# Stepwise redesign of a nanobody against a Thorsellia YPEB domain protein

Target, a peptidase propeptide and YPEB domain-containing protein from Thorsellia (possibly a single domain): MKTQFFPMLLVASLSILLPNTEVFAKKSEQEMVRDAVRRGEILPLKQILELVNAEFDGDIIEIELDEDDDEWVYEIKVLTPQNRILEIEIDARKGRILDVDHK

Starting nanobody: EVKLVESGGGLVQPGGSLRLSCAASGSTSSLFAMGWYRQTPGKQRDLVADITTYGSTFYGDSVKGRFTISRDNTKNTVYLQMNSLKPEDTAVYYCYGRVGRRPSYWGQGTQVTVSS

Structure prediction before any mutation:
Amino acid sequence: MKTQFFPMLLVASLSILLPNTEVFAKKSEQEMVRDAVRRGEILPLKQILELVNAEFDGDIIEIELDEDDDEWVYEIKVLTPQNRILEIEIDARKGRILDVDHK
Amino acid sequence: EVKLVESGGGLVQPGGSLRLSCAASGSTSSLFAMGWYRQTPGKQRDLVADITTYGSTFYGDSVKGRFTISRDNTKNTVYLQMNSLKPEDTAVYYCYGRVGRRPSYWGQGTQVTVSS
Repeated sequence: MKTQFFPMLLVASLSILLPNTEVFAKKSEQEMVRDAVRRGEILPLKQILELVNAEFDGDIIEIELDEDDDEWVYEIKVLTPQNRILEIEIDARKGRILDVDHK
Repeated sequence: EVKLVESGGGLVQPGGSLRLSCAASGSTSSLFAMGWYRQTPGKQRDLVADITTYGSTFYGDSVKGRFTISRDNTKNTVYLQMNSLKPEDTAVYYCYGRVGRRPSYWGQGTQVTVSS
């Protein structure tokens, strides 16, 4: 009875798992946002803050710029003098107030 | 439900003015914004203007500077003052109301015709 030994071929698939794919995604998204602002496709944040301060009383406590259904949307949280939080959604391209949600 | 009733359409000469009104009734407290779209034959409806319950206004590029939207909160009515009218403004104008980002309610439409 012949016992056959196959040498174990250690296939070192060096799958370089990039330990931080979030870093690549965040960097690419930041570059896309900067390019969109430079091309005039997204309003500068300063202009958005002026709109919010003119229309709403309180302190801006959070600012996000998100893509939603292929549209850029500023999401802004304002802490009102009555200790309520308003969540304001603004179309980043044209500065149109899309929604205000009370928390 | 919300019911929208438009008025003020008609025939006007180029360079003239016209004022549209849209009165809302029903559960109007649910509306975040009211305004107008317009439609020419064979085209999609285009946003003309709207105004939010916070008084923030928005205008389409082709009407900015010529049209003014306003709101009378005591009557739940919005007005569209259309000045310096052009033949290109000829369309059916639809009042609309929205609860969120997209139109939720539509009026019947009123014809605006700009012609000599």

The nanobody initially sits against the target strand running from Gly95 to Val100, where framework Leu47 and CDR2 Asp50 meet target Arg96. Numbering is sequential along each chain rather than by an antibody scheme. Replaced residues always belong to the binder, and their contact partners to the target.

All structures and binding effects are computational predictions, not measurements. Each step is compared with the incumbent, the best design so far.

## 1. Positions 54, 98, 100 and 101

This step puts aspartate in place of Tyr54, tyrosine in place of Arg98, arginine in place of Gly100 and lysine in place of Arg101. Arg98 hydrogen-bonds to the backbone of target Ile97 and Leu98, while Arg101 forms salt bridges with Asp68 and Glu89. Predicted binding is weaker than the incumbent's. No reliable pose emerges, possibly because the bonds to the strand are lost.

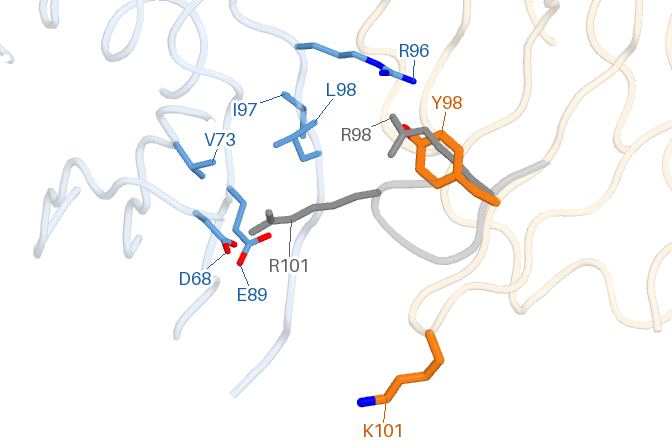
Lysine 101 and tyrosine 98 overlaid on the earlier pose near target Glu89 and Leu98, with old side chains gray, new ones orange and target residues blue. Dashes in these pictures mark polar contacts in a single prediction; the text counts only contacts that most of the models share.

## 2. Positions 32, 53, 58 and 101

Isoleucine goes in place of both Phe32 and Thr53, tyrosine in place of Phe58 and leucine in place of Arg101. Phe32 covers target Ile97 through Val100, Phe58 lies against Lys94 and Arg96, and Thr53 has no lasting partner. The modelled grip worsens. Placement is uncertain, but branched isoleucine may fit the strand poorly at position 32.

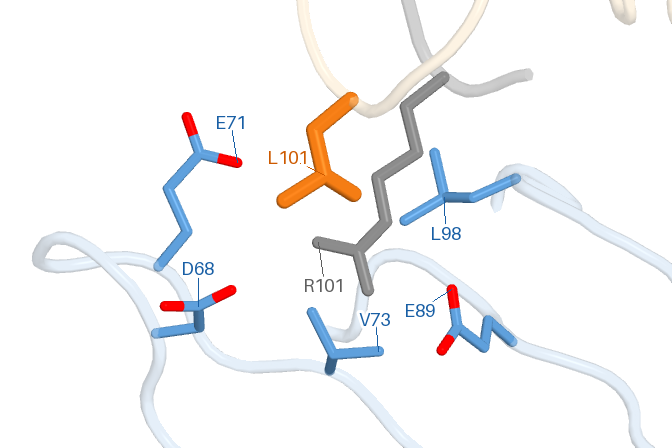
Leucine 101 with target Asp68, Glu89 and Leu98.

## 3. Positions 54, 58 and 102

The variant has histidine in place of Tyr54, isoleucine in place of Phe58 and proline in place of Arg102. Tyr54 touches target Phe56 and Val100 and hydrogen-bonds to His102, whereas Arg102 only grazes Asp69. The predicted verdict is impairment. The pose is unresolved, though position 58 may need a flat ring against the long lysine and arginine side chains.

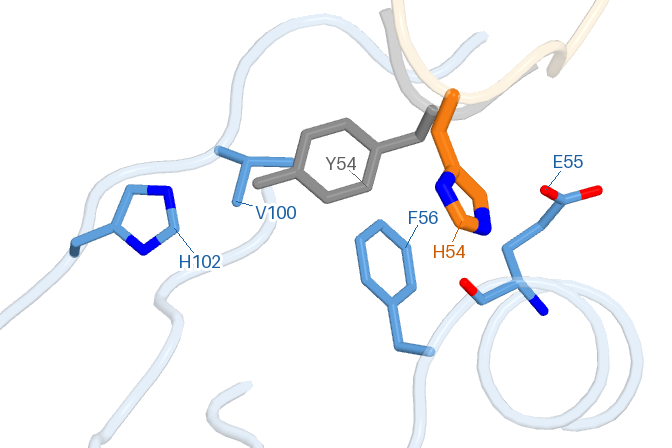
Histidine 54 overlaid near target Phe56, Val100 and His102.

## 4. Positions 32, 56 and 98

Valine is tried in place of Phe32, lysine in place of Ser56 and lysine in place of Arg98. All three originals contact target Ile97. The modelled complex is destabilized, with no dependable geometry. Lysine retains arginine's charge but may not reproduce its spread of hydrogen-bond donors.

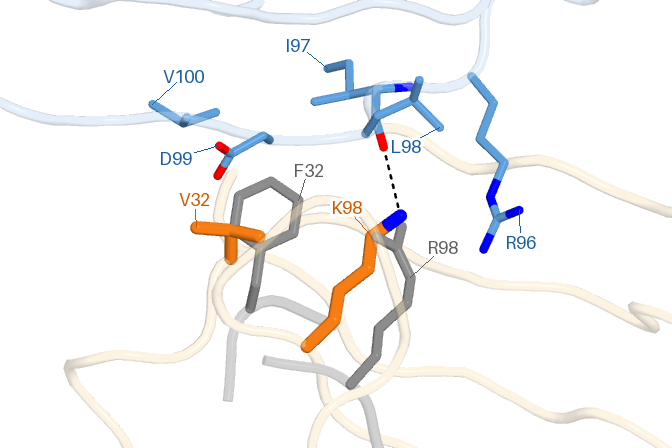
Lysine 98 and valine 32 along target Arg96 through Val100.

## 5. Positions 54, 98 and 102

The replacements are asparagine in place of Tyr54, leucine in place of Arg98 and asparagine in place of Arg102. Arg98 bonds to the strand but lies near the similarly charged target Arg96. The variant is expected to bind more loosely and has no settled pose. Any relief of repulsion appears insufficient to offset the combined losses.

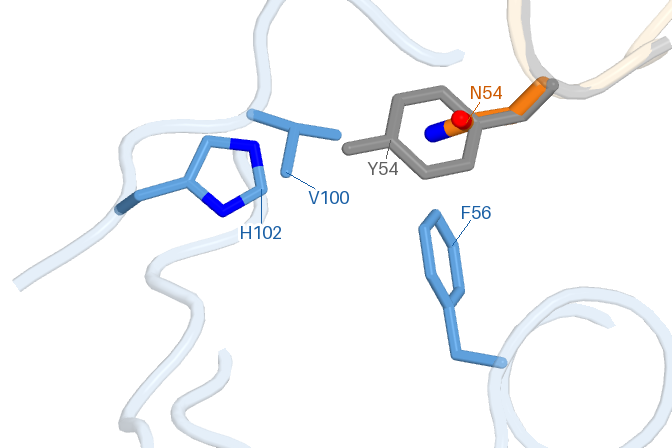
Asparagine 54 overlaid near target Phe56, Val100 and His102.

## 6. Positions 98, 100 and 102

CDR3 receives methionine in place of Arg98, alanine in place of Gly100 and threonine in place of Arg102. The latter two originals merely brush target Leu98 and Asp69. Computed binding declines, and no pose is trustworthy. Methionine's inability to donate hydrogen bonds is a plausible cause.

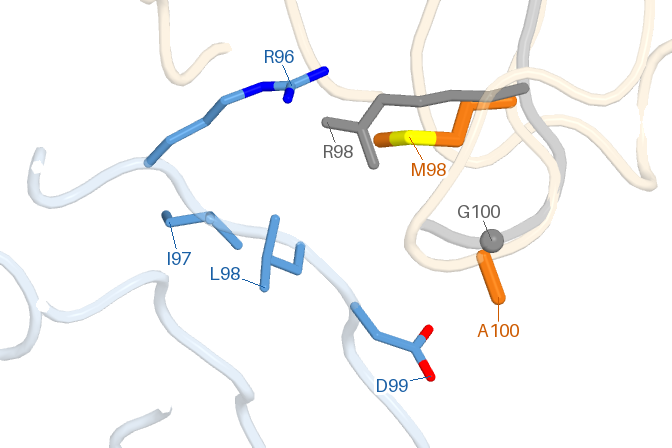
Methionine 98 and alanine 100 with target Arg96 through Asp99.

## 7. Positions 32, 58, 101 and 102

This step combines isoleucine in place of Phe32, tyrosine in place of Phe58, lysine in place of Arg101 and serine in place of Arg102. The phenylalanines cover the strand, and the arginines face acidic target residues. Predicted binding falls below the incumbent's, so the starting design stays. With the pose uncertain, contacts cannot explain the result.

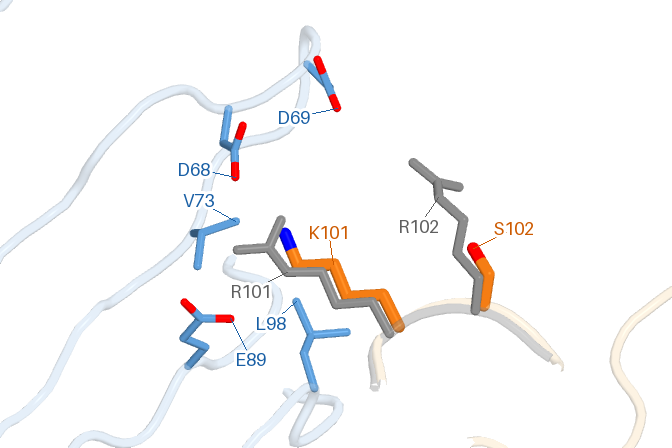
Lysine 101 and serine 102 overlaid near target Asp68, Asp69 and Glu89.

## 8. Positions 52, 58 and 101

Tyrosine goes in place of both Thr52 and Phe58, and histidine in place of Arg101. Thr52 scarcely reaches target Ile97, Phe58 rests on Lys94 and Arg96, and Arg101 holds its salt bridges. The modelled grip is far better, and this variant becomes the incumbent.

The pose shifts. Tyr52 lies against target Glu55 and Ile97 and hydrogen-bonds to the Ile97 backbone, probably bridging helix and strand. Tyr58 keeps its predecessor's partners, while His101 gives up the salt bridges and bonds to Asp99 through its backbone. The binder backbone at 53 and 54 now bonds to Glu55, and framework Tyr37 to Arg96. Binder Tyr54 leaves Phe56 and Val100, and Phe32 leaves Leu98. No single replacement can be credited.

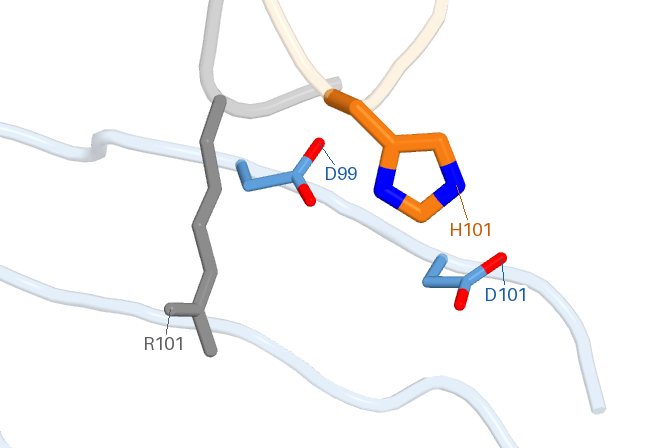
Histidine 101 with target Asp99 and Asp101, the old binder overlaid on the new pose.

## 9. Positions 50, 58 and 96

The variant has arginine in place of Asp50, histidine in place of Tyr58 and tryptophan in place of Tyr96. All three originals engage target Arg96, Asp50 through a salt bridge. The predicted verdict is severe impairment, without a credible pose. Charge reversal at 50 probably turns attraction into repulsion.

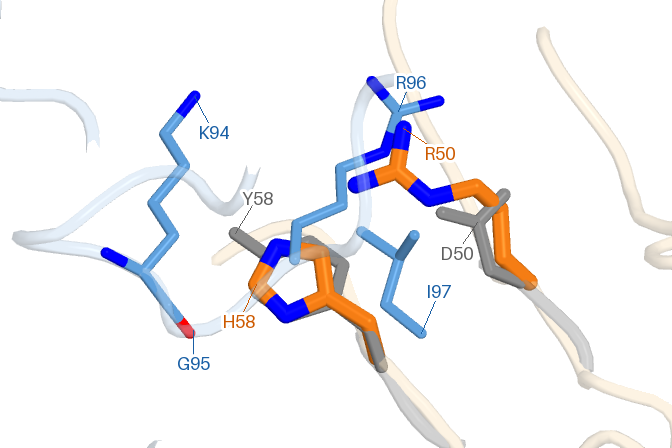
Arginine 50 and histidine 58 overlaid near target Lys94 and Arg96.

## 10. Positions 52, 55 and 98

Phenylalanine is tried in place of Tyr52, glutamate in place of Gly55 and serine in place of Arg98. Tyr52 and Arg98 bond to the strand backbone, and Gly55's backbone to target Glu55. The modelled complex is strongly destabilized and poorly defined. Two side-chain donors disappear, and the new acid may repel target Glu55.

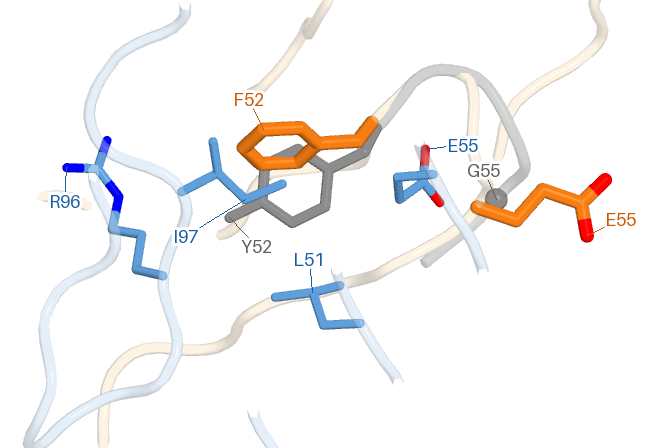
Phenylalanine 52 and glutamate 55 overlaid near target Glu55 and Ile97.

## 11. Positions 56, 58, 96 and 98

This step puts valine in place of Ser56, glutamine in place of both Tyr58 and Tyr96, and phenylalanine in place of Arg98. Ser56 now hydrogen-bonds to target Glu55, and the others surround Arg96. Binding is expected to be much looser. No firm pose results, perhaps because valine and phenylalanine cannot preserve the polar contacts.

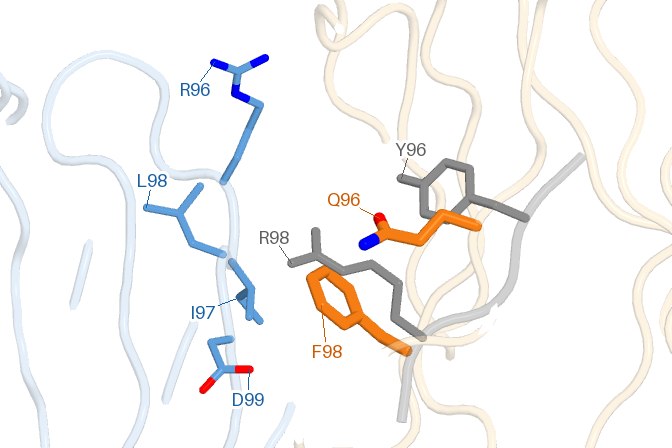
Phenylalanine 98 and glutamine 96 with target Arg96 through Asp99.

## 12. Positions 32, 52, 54 and 101

The replacements are glutamine in place of Phe32, serine in place of Tyr52, glycine in place of Tyr54 and isoleucine in place of His101. The originals contact target Glu55 or the strand. Computed binding declines sharply, leaving the placement unclear. Polar glutamine and short serine probably cover Ile97 poorly.

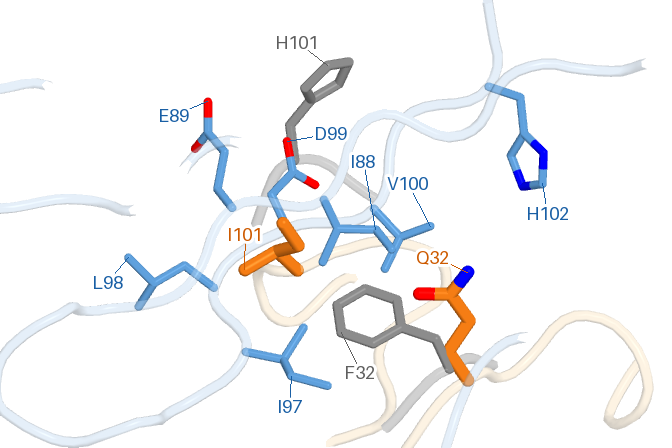
Isoleucine 101 and glutamine 32 overlaid near target Ile97 through Val100.

## 13. Positions 50, 55 and 100

Tryptophan goes in place of both Asp50 and Gly55, and alanine in place of Gly100. Asp50 pairs with target Arg96, Gly55 bonds to Glu55, and Gly100 skims the strand. Predicted binding is far below the incumbent's, with no reliable pose. The salt bridge is forfeited, and bulk at 55 may distort CDR2.

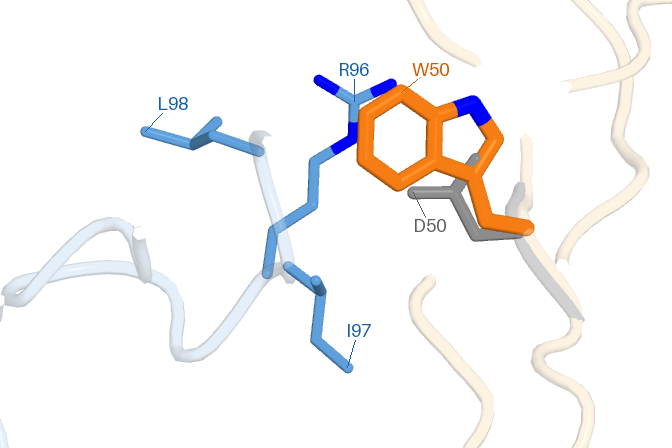
Tryptophan 50 overlaid near target Arg96, Ile97 and Leu98.

## 14. Positions 52, 54 and 55

CDR2 receives tryptophan in place of Tyr52, phenylalanine in place of Tyr54 and tryptophan in place of Gly55. Each original touches target Glu55. The modelled grip is much worse and the geometry unresolved. Two large rings may crowd the loop's approach to the helix.

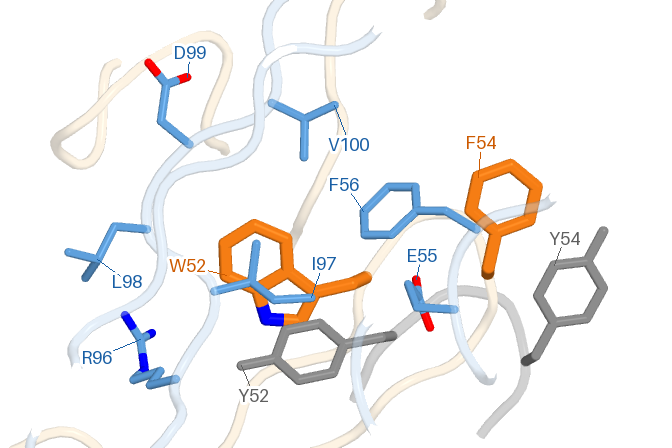
Tryptophan 52 and phenylalanine 54 with target Glu55, Phe56 and Ile97.

## 15. Positions 32, 50 and 54

The variant has leucine in place of Phe32, glutamate in place of Asp50 and glycine in place of Tyr54. The originals respectively cover the strand, pair with target Arg96 and touch Glu55. The predicted verdict is improvement, and all three replacements carry forward.

Leu32 keeps target Ile97, Asp99 and Val100. Glu50 retains the salt bridge and also lies against Arg96, probably because it is longer. Gly54 preserves the backbone bond to Glu55, suggesting the ring is dispensable in this pose. Binder Arg98 regains the Ile97 backbone, and His101 adds bonds to Glu89 and the Leu98 backbone, although Tyr37 and Thr53 lose their hydrogen bonds.

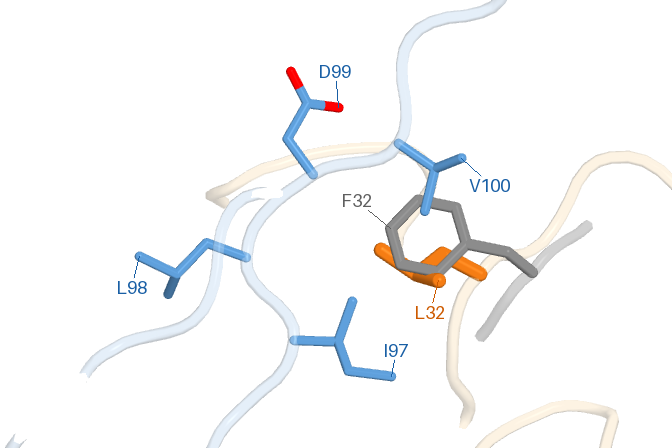
Leucine 32 with target Ile97 through Val100.

## 16. Positions 55, 56, 58 and 98

Tyrosine is tried in place of both Gly55 and Arg98, arginine in place of Ser56 and leucine in place of Tyr58. Gly55 and Ser56 bond to target Glu55, while Tyr58 and Arg98 line the strand. The modelled complex is greatly destabilized, without a dependable pose. Crowding at the helix and lost strand bonds could both contribute.

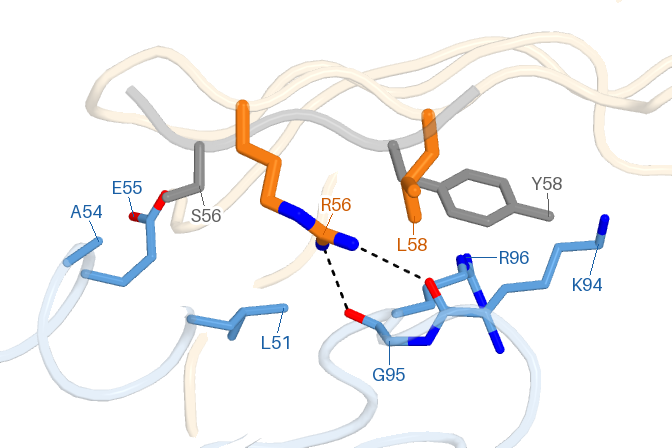
Arginine 56 and leucine 58 with target Glu55, Lys94 and Arg96.

## 17. Positions 53, 56, 96 and 104

This step puts serine in place of Thr53, threonine in place of Ser56, alanine in place of Tyr96 and aspartate in place of Ser104. Ser56 bonds to target Glu55, Thr53 and Tyr96 only graze Glu55 and Arg96, and Ser104 has no steady partner. The variant is expected to bind more tightly and becomes the incumbent.

Thr56 keeps the Glu55 bonds and also reaches target Leu51 and Ala54, plausibly through its extra methyl group. Ser53 makes a backbone bond to Glu55, Tyr37 recovers Arg96, and Tyr58 adds Gly95. Ala96 and Asp104 make no lasting contact, so their contribution is unexplained.

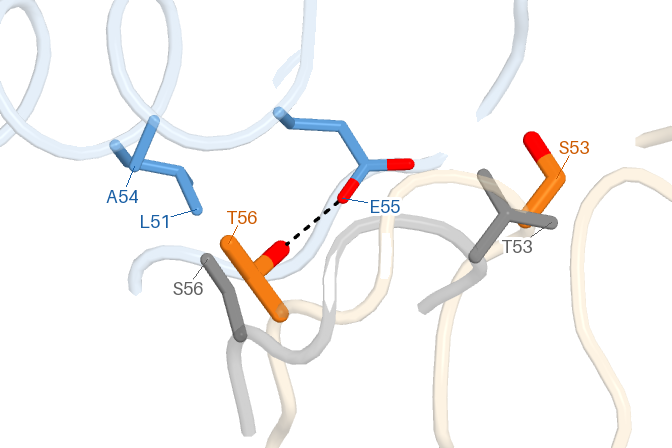
Threonine 56 and serine 53 with target Leu51, Ala54 and Glu55.

## What the predictions favor

The best design combines steps 8, 15 and 17. It has a confidently modelled interface and far better predicted binding than the start.

Final nanobody: EVKLVESGGGLVQPGGSLRLSCAASGSTSSLLAMGWYRQTPGKQRDLVAEIYSGGTTYYGDSVKGRFTISRDNTKNTVYLQMNSLKPEDTAVYYCAGRVGHRPDYWGQGTQVTVSS

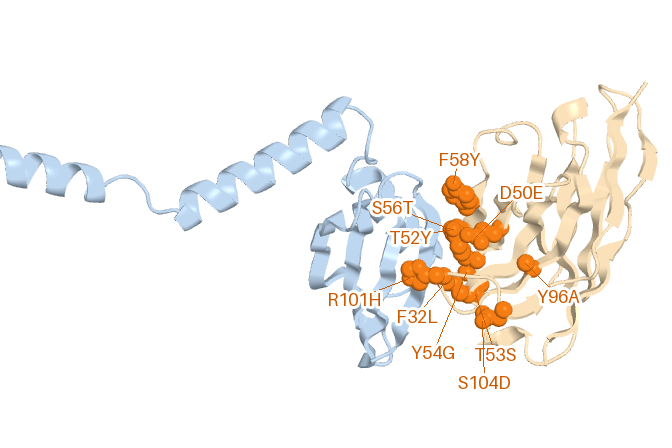
The final complex, with the target pale blue, the binder pale orange and changed side chains as orange spheres.

The predictions favor a binder spanning helix and strand, although grouped replacements make each preference an inference. Target Glu55 suits small residues at binder positions 53 to 56, whose backbone supplies hydrogen bonds, with glycine at 55 and a hydroxyl at 56. Target Arg96 suits an acid at 50 and tyrosine at 58, supported by framework Tyr37 and Leu47. The strand backbone takes hydrogen bonds from binder Tyr52, Arg98 and His101, while Leu32 covers target Ile97 and Val100.

The changes to avoid are positive charge or bulk at 50, large side chains at 55, long basic ones at 56, and loss of Tyr52, Arg98 or the six-membered ring at 58. Every variant containing one of these is predicted to bind less well than its incumbent.